An arginine on a loop of this target, a GNAT family acetyltransferase from Flavobacteriaceae, sits between the two chains of an antibody Fv and touches both. Every structure and outcome here comes from computation, with nothing measured at the bench.

The target sequence: MTTTTINQFAIKGLGLRSMDKLIHFVKQLNPNKTEELLRNRLSQMLGFDNYQCFGFYKEDKLIGMIGCWTFIKIYSGKQLAIDNVIIDAHLQSKGYGTQLLNLIETWAKNNKYESIELDAYLANNRAHKFYFGRGHKILGFHMYKKLQ

The starting antibody: VH: EVKLHQSGAELVNPGASVKISCKAPGYYFLSLIIEWVKQRPGHGLEWIGEIFPIDGTTNYNEKFKDKATFTADTSSNTAYMQLSSLTSDDSAVYYCAKLSRGYWGQGTTVTVSS VL: DIELTQSPSSMYASLGERVTITCKASQDIYKLINWFQQKPGKSPKTLIYHATNLADGVPSRFSGSGSGQDYSLIISSLEFEDMGIYYCLQLYSIPGTFGGGTKLELK

Predicted complex (target, then binder):
């Protein structure tokens, strides 16, 4: 029997009962929103049948999160739509994003997803380089209009 | 809307085990968190624990960690709870649920003969 | 464990009366509380989820309110079919916990 290191990366599902842990990360991505608003929105999201959060772990320590929607799209079939990709700020630029995406892609392939999609802000050149290097393609533009 | 369908009533001997199923139709099974609840007359409701079918993660109420074992089969969209070393205190109605949206199974009555 | 103190444990009420059932948590649960009804021999029926959201198919005479540690279920005008036992349950922590129940009987 070959023993692998127990100090490795993992993703694990997180739900409403992990809200305090999830809010820690969501606040980092949304510094101009109140915690009350973020808790309310995340609890609504976690109530949907097609939304799932994963915690990202290194050596059993929670270091990030990723939120995922499942869709069936005419153009792409069963799709994993990734949002809220967050790794603790002091751990960024250490290759942890690569490990997280490898785990998510492996999980998605094993669960018969046909595609993965995400949005990156136009000004985030590091993200663009990262996703192009991983083989992502631009499909179109995200057009936003505030209604309130 | 998600309908949770549980296996039928069980009459079992002390010391035996029983396995209760909870089927959730539809392709959203992976994102459902399935929770289990025990109800006995005069003892109220007790949360046994939860399973994440997405990766098999389980969280147990400490009171039940040596009594209940959860599994999920994503190919059949079915979650299971096994109760071991049954005693008369285990005679109850057991529910599976997605409590976040308030979906409840119909319940499974387990009767442990004396 | 988070304790849910549900009040009253039982009550009598008349048809058309406004009924209020309360649930006090031992700590802030951030509106992560559900209310459900159970009739004898039946499975639970969720009325309100996440403190204020009316569940599908539930009459509009049911509503929920509250925040922090203090939550209420309100029946604006009692109907005969509303007899049964009402429970609160918190979704915030492990283990999940339930209120002790409120038995609602016709006066």
């Amino acid at each position: 029997m070959t023993t692998t290191t127990i100090n490795q990366f993992a993703i694990k599902g997180l739900g409403l009962r992990s809200m305090d842990k999830l809010i820690h990360f969501v606040k980092q991505l949304n510094p101009n929103k109140t915690e009350e608003l973020l808790r309310n929105r995340l609890s609504q999201m976690l109530g949907f049948d097609n939304y799932q959060c994963f915690g990202f772990y290194k050596e059993d320590k929670l270091i990030g999160m990723i939120g995922c929607w499942t869709f069936i799209k005419i153009y792409s079939g069963k799709q994993l739509a990734i949002d809220n990709v967050i790794i603790d700020a002091h751990l960024q630029s250490k290759g942890y994003g690569t490990q997280l995406l490898n785990l998510i892609e492996t999980w998605a392939k094993n669960n018969k997803y046909e595609s993965i999609e995400l949005d990156a802000y136009l000004a985030n050149n590091r993200a663009h380089k990262f996703y192009f290097g991983r083989g992502h393609k631009i499909l179109g533009f995200h057009m936003y209009k505030k209604l309130q | 809307e998600v309908k949770l369908h549980q296996s039928g009533a069980e009459l079992v001997n002390p010391g035996a085990s029983v396995k209760i199923s909870c089927k959730a139709p539809g392709y959203y099974f992976l994102s459902l968190i399935i929770e289990w609840v025990k109800q006995r007359p005069g003892h109220g409701l007790e949360w046994i624990g939860e399973i994440f079918p997405i990766d098999g993660t389980t969280n147990y109420n400490e009171k039940f960690k040596d009594k209940a074992t959860f599994t999920a089969d994503t190919s059949s969209n079915t979650a299971y709870m096994q109760l071991s070393s049954l005693t008369s205190d285990d005679s109850a109605v057991y529910y599976c649920a997605k409590l976040s949206r308030g979906y409840w199974g119909q319940g499974t009555t387990v009767t442990v003969s004396s | 464990d988070i304790e849910l103190t549900q009040s009253p444990s039982s009550m009598y009420a008349s048809l058309g009366e406004r009924v209020t059932i309360t649930c006090k948590a031992s700590q802030d649960i951030y509106k992560l509380i559900n209310w459900f009804q159970q009739k004898p021999g039946k499975s639970p029926k969720t009325l309100i989820y996440h403190a204020t959201n009316l569940a599908d198919g539930v009459p509009s005479r049911f509503s929920g309110s509250g925040s922090g540690q203090d939550y209420s279920l309100i029946i604006s005008s009692l109907e005969f079919e509303d007899m049964g036992i009402y429970y609160c349950l918190q979704l915030y922590s492990i283990p999940g916990t339930f209120g002790g129940g409120t038995k609602l009987e016709l006066k």

Numbering runs sequentially along each chain, without an antibody numbering scheme. The arginine is target R17, and it forms salt bridges with heavy-chain E35 and E50. Elsewhere, CDR-H2 lies against target G13 to G15, F54 and W107, while CDR-H1 and CDR-H3 meet the target loop around D49. The starting design is the first running best.

The first candidate, heavy-chain K98H in CDR-H3, scores far below the start. The lysine forms a salt bridge with target D49, and with histidine there is no reliable model of the complex. Shorter and mostly uncharged, histidine probably cannot sustain that pairing.

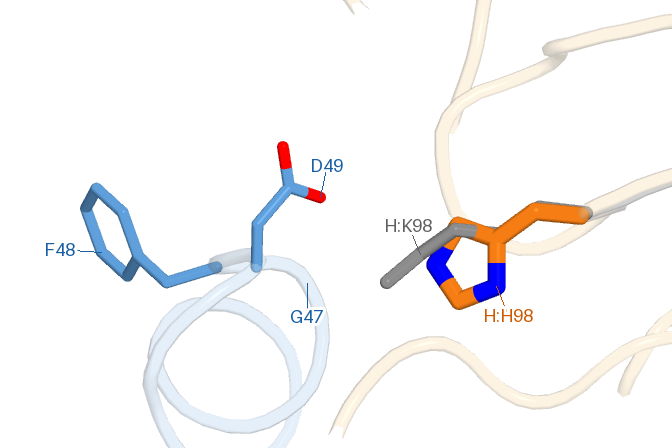
Heavy-chain K98H beside target G47, F48 and D49, with the old side chain in gray, the new one in orange and target residues in blue. Throughout, dashed lines are the polar contacts of just the one model drawn; the discussion ignores those that don't recur across predictions.

Heavy-chain D55N, G56N and S100A, together with light-chain I94V, score above the start. In CDR-H2, heavy-chain position 55 shifts its hydrogen bond from the backbone of target G13 to that of I11, and the new N56 grazes target T2. Heavy-chain A100 stays in light contact, and light-chain V94 rests on target R17 as the isoleucine did. New hydrogen bonds link heavy-chain K98 to the target F48 backbone and light-chain Q90 to target R17. No single mutation can take the credit, and all four carry forward.

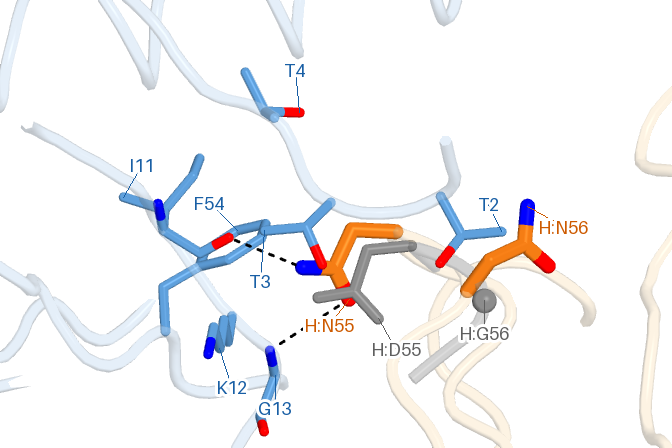
Heavy-chain D55N and G56N near target T2, I11, K12 and G13.

With heavy-chain S31D in CDR-H1, the candidate scores far below the running best. The serine sits against target N50, whereas the aspartate version has no trustworthy pose. A likely reason is repulsion from nearby target D49.

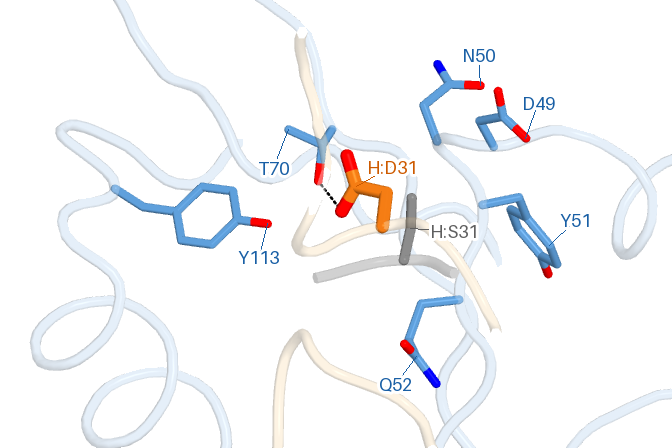
Heavy-chain S31D with target D49, N50 and Q52.

Heavy-chain A100Y in CDR-H3 scores below the running best. Where alanine only brushes the surface, tyrosine presses against target L16, S43, L46 and G47 and hydrogen bonds to the S43 backbone. But the two recently gained hydrogen bonds disappear, as does the contact between light-chain L91 and target L16. The ring seems to make room for itself at its neighbors' expense.

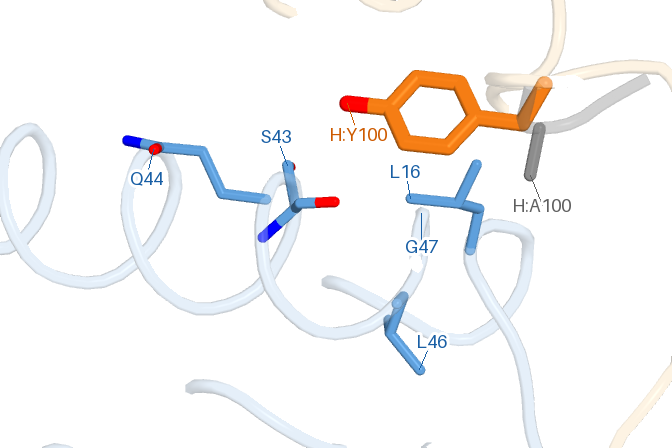
Heavy-chain A100Y among target L16, S43, L46 and G47.

Next comes heavy-chain I33V in CDR-H1, which scores above the running best and is kept. Isoleucine just reaches target G15, and valine, one carbon smaller, makes no consistent contact. The contacts do not explain the gain.

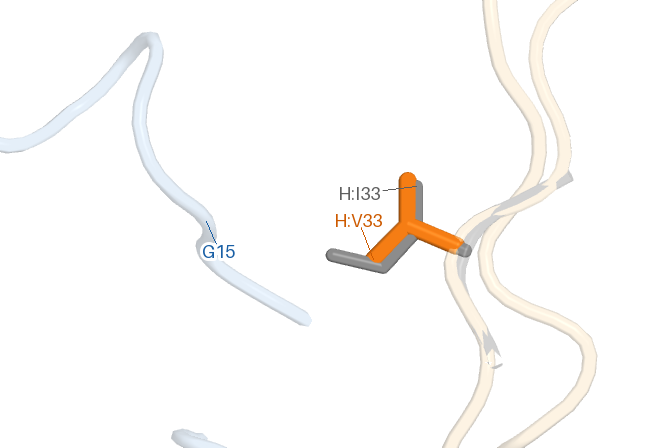
Heavy-chain I33V next to target G15.

Light-chain G96D in CDR-L3 scores far below the running best. Glycine hardly meets target R17, while aspartate forms a salt bridge with it. Heavy-chain F52 also gains contact with target Q52. However, target R17 loses its contacts with heavy-chain W47 and light-chain Q90, and heavy-chain K98 loses a hydrogen bond to the target G47 backbone. With two glutamates already serving the arginine, a third acid may simply crowd the pocket.

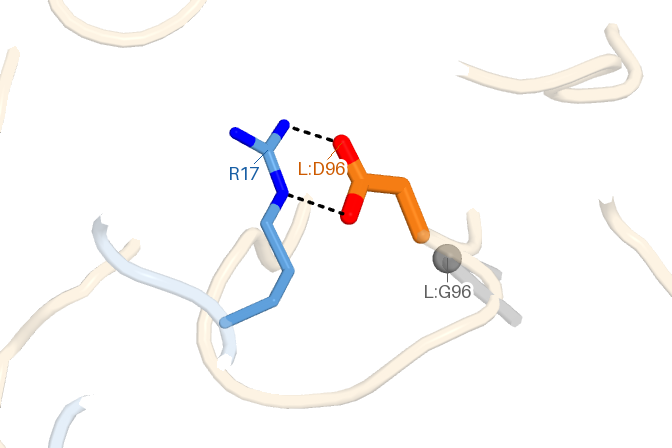
Light-chain G96D beside target R17.

A candidate combining heavy-chain E35D and E50Y with light-chain L32W and S93E scores far below the running best, and yields no dependable pose. It alters both salt-bridge partners of target R17, along with light-chain S93, which makes a backbone hydrogen bond to that arginine. It also puts a bulky ring where leucine skims target L16 and S43. Disruption around the arginine is plausible, but the four effects cannot be separated.

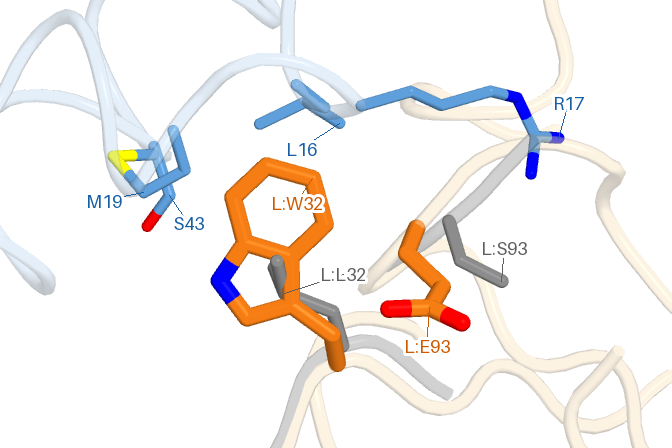
Light-chain L32W and S93E, overlaid on the earlier design's pose, with target L16, R17, M19 and S43.

Back in CDR-H2, heavy-chain N55R scores far below the running best. By this stage the asparagine hydrogen bonds to the backbone of both target I11 and G13 and leans on K12. With arginine, the antibody cannot be placed with confidence. Its long side chain probably fits poorly so close to the strand, and its charge may clash with target K12.

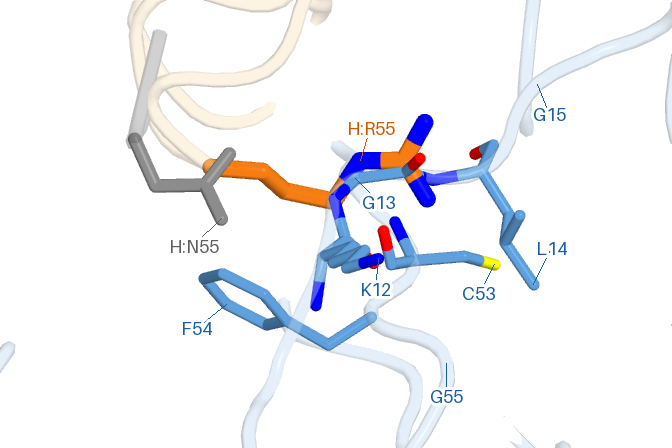
Heavy-chain N55R, overlaid on the earlier design's pose, near target K12, G13 and F54.

Heavy-chain L30Y gives a candidate that scores below the running best. This CDR-H1 leucine rests on target N111, while tyrosine reaches T70, K78 and Y113 instead. Heavy-chain N55 and K98 each lose a hydrogen bond to the target backbone, and heavy-chain A100 comes off target L16. The larger ring may nudge the whole antibody out of position.

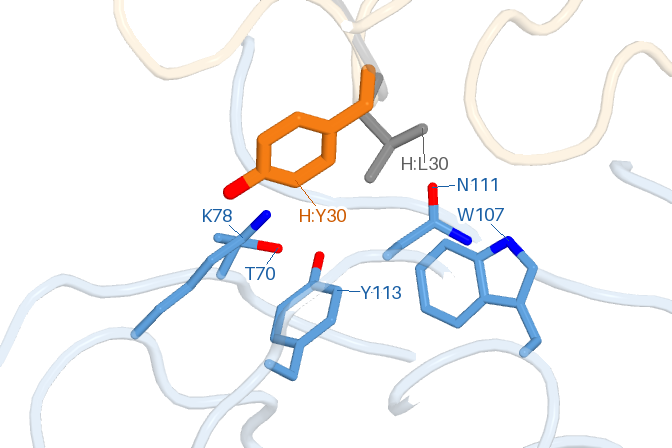
Heavy-chain L30Y with target T70, K78, N111 and Y113.

On its own, heavy-chain E50M in CDR-H2 scores far below the running best. It removes a salt bridge to target R17, and no credible pose emerges. Methionine is close to glutamate in size, which points to the lost charge as the cause.

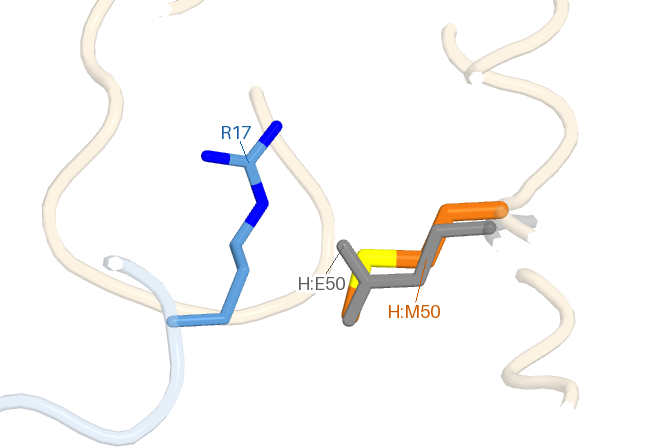
Heavy-chain E50M facing target R17.

Heavy-chain L99I joins light-chain Y30L, L32R and P95A in a candidate that scores far below the running best. Beforehand, heavy-chain L99 and light-chain P95 graze target R17, light-chain Y30 lies against target R39, and light-chain L32 skims target L16 and S43. Afterward, the pose is too uncertain to read. Losing the ring or adding positive charge near the target's arginines could hurt, though neither is tested alone.

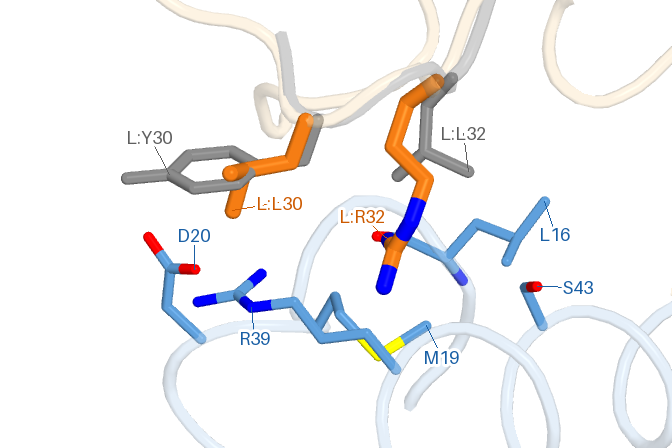
Light-chain L32R and Y30L, overlaid on the earlier design's pose, near target L16, D20, R39 and S43.

The heavy-chain N55E candidate scores far below the running best. Glutamate gives up asparagine's hydrogen bonds to the target backbone and makes only glancing contact with target T3, T4 and I11. Heavy-chain R101 also leaves target G47. Since the starting aspartate does bond to this strand, and arginine fares badly too, length looks more important than charge here.

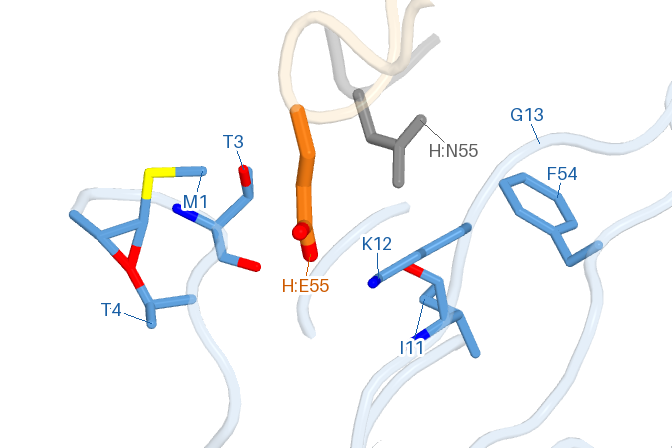
Heavy-chain N55E near target T3, T4, I11, K12 and G13.

One position earlier, heavy-chain I54M scores far above the running best and replaces it. Methionine keeps isoleucine's contacts with target F54 and W107, including the backbone hydrogen bond to W107. It lets go of target Q52, which heavy-chain S31 picks up, while heavy-chain N55 loses its bond to target G13. A flexible, unbranched side chain may settle better against the two aromatic rings, although the contacts alone do not account for so large a gain.

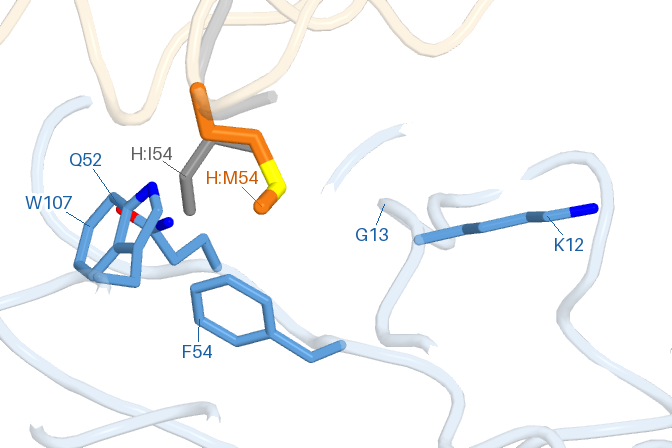
Heavy-chain I54M with target Q52, F54 and W107.

Heavy-chain E50G scores far below the new running best. The salt bridge to target R17 is again removed, and the model finds no convincing pose. Together with the methionine result, this suggests that the position needs its carboxylate.

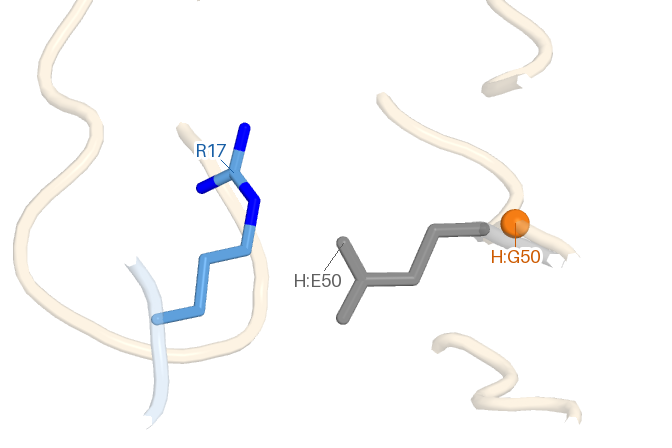
Heavy-chain E50G, overlaid on the earlier design's pose, with target R17.

With heavy-chain S31Y, the candidate scores far below the running best. Serine now touches target N50 and hydrogen bonds to Q52. Tyrosine retains a bond to Q52 through its backbone and spreads onto target D49 and T70. Yet heavy-chain Y28 loses target N50, heavy-chain L32 loses target D49, and heavy-chain K98 loses its bond to target G47. Alongside the aspartate result, this suggests a spot suited to something small and neutral.

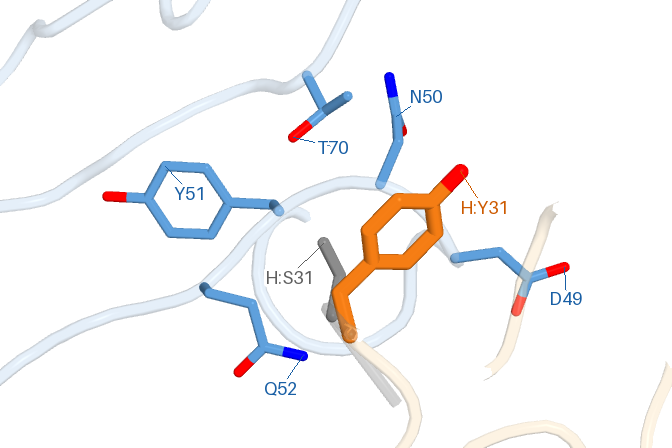
Heavy-chain S31Y among target D49, N50, Q52 and T70.

The best design overall carries heavy-chain I33V, I54M, D55N, G56N and S100A, plus light-chain I94V. It scores far above the start, and its interface is predicted with confidence.

Its sequence: VH: EVKLHQSGAELVNPGASVKISCKAPGYYFLSLVIEWVKQRPGHGLEWIGEIFPMNNTTNYNEKFKDKATFTADTSSNTAYMQLSSLTSDDSAVYYCAKLARGYWGQGTTVTVSS VL: DIELTQSPSSMYASLGERVTITCKASQDIYKLINWFQQKPGKSPKTLIYHATNLADGVPSRFSGSGSGQDYSLIISSLEFEDMGIYYCLQLYSVPGTFGGGTKLELK

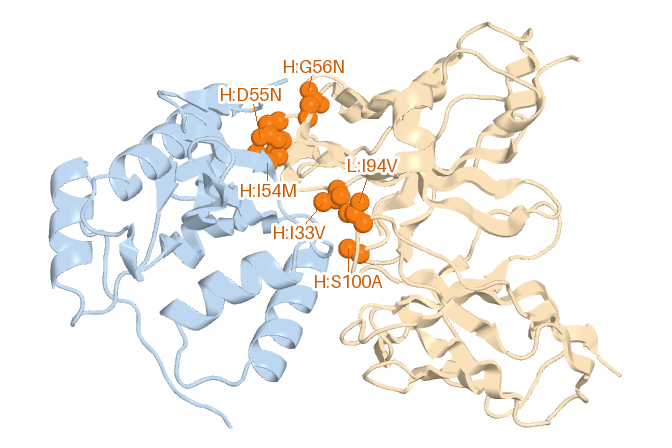
The whole final complex, with the target in pale blue, the antibody in pale orange and side chains that differ from the start as orange spheres.

The predictions favor a binder anchored on two target charges. Target R17 wants an acidic partner at heavy-chain E50, accompanied by E35 and enclosed by heavy-chain W47 and the light-chain CDR-L3 loop. Target D49 wants a long, positive side chain, supplied by heavy-chain K98, which also bonds to the neighboring target backbone.

Between and around these anchors, the models favor flexible, hydrophobic methionine at heavy-chain 54 against target F54 and W107, and a short polar residue at heavy-chain 55 beside the target I11 strand. They prefer serine at heavy-chain 31, leucine at 30, and compact residues at 33 and 100. They argue against neutralizing either anchor's tested partner, adding an acid at light-chain 96 or heavy-chain 31, or lengthening heavy-chain 55. Tyrosine at heavy-chain 30, 31 or 100 is also disfavored: each one touches more of the target while existing contacts are lost around it.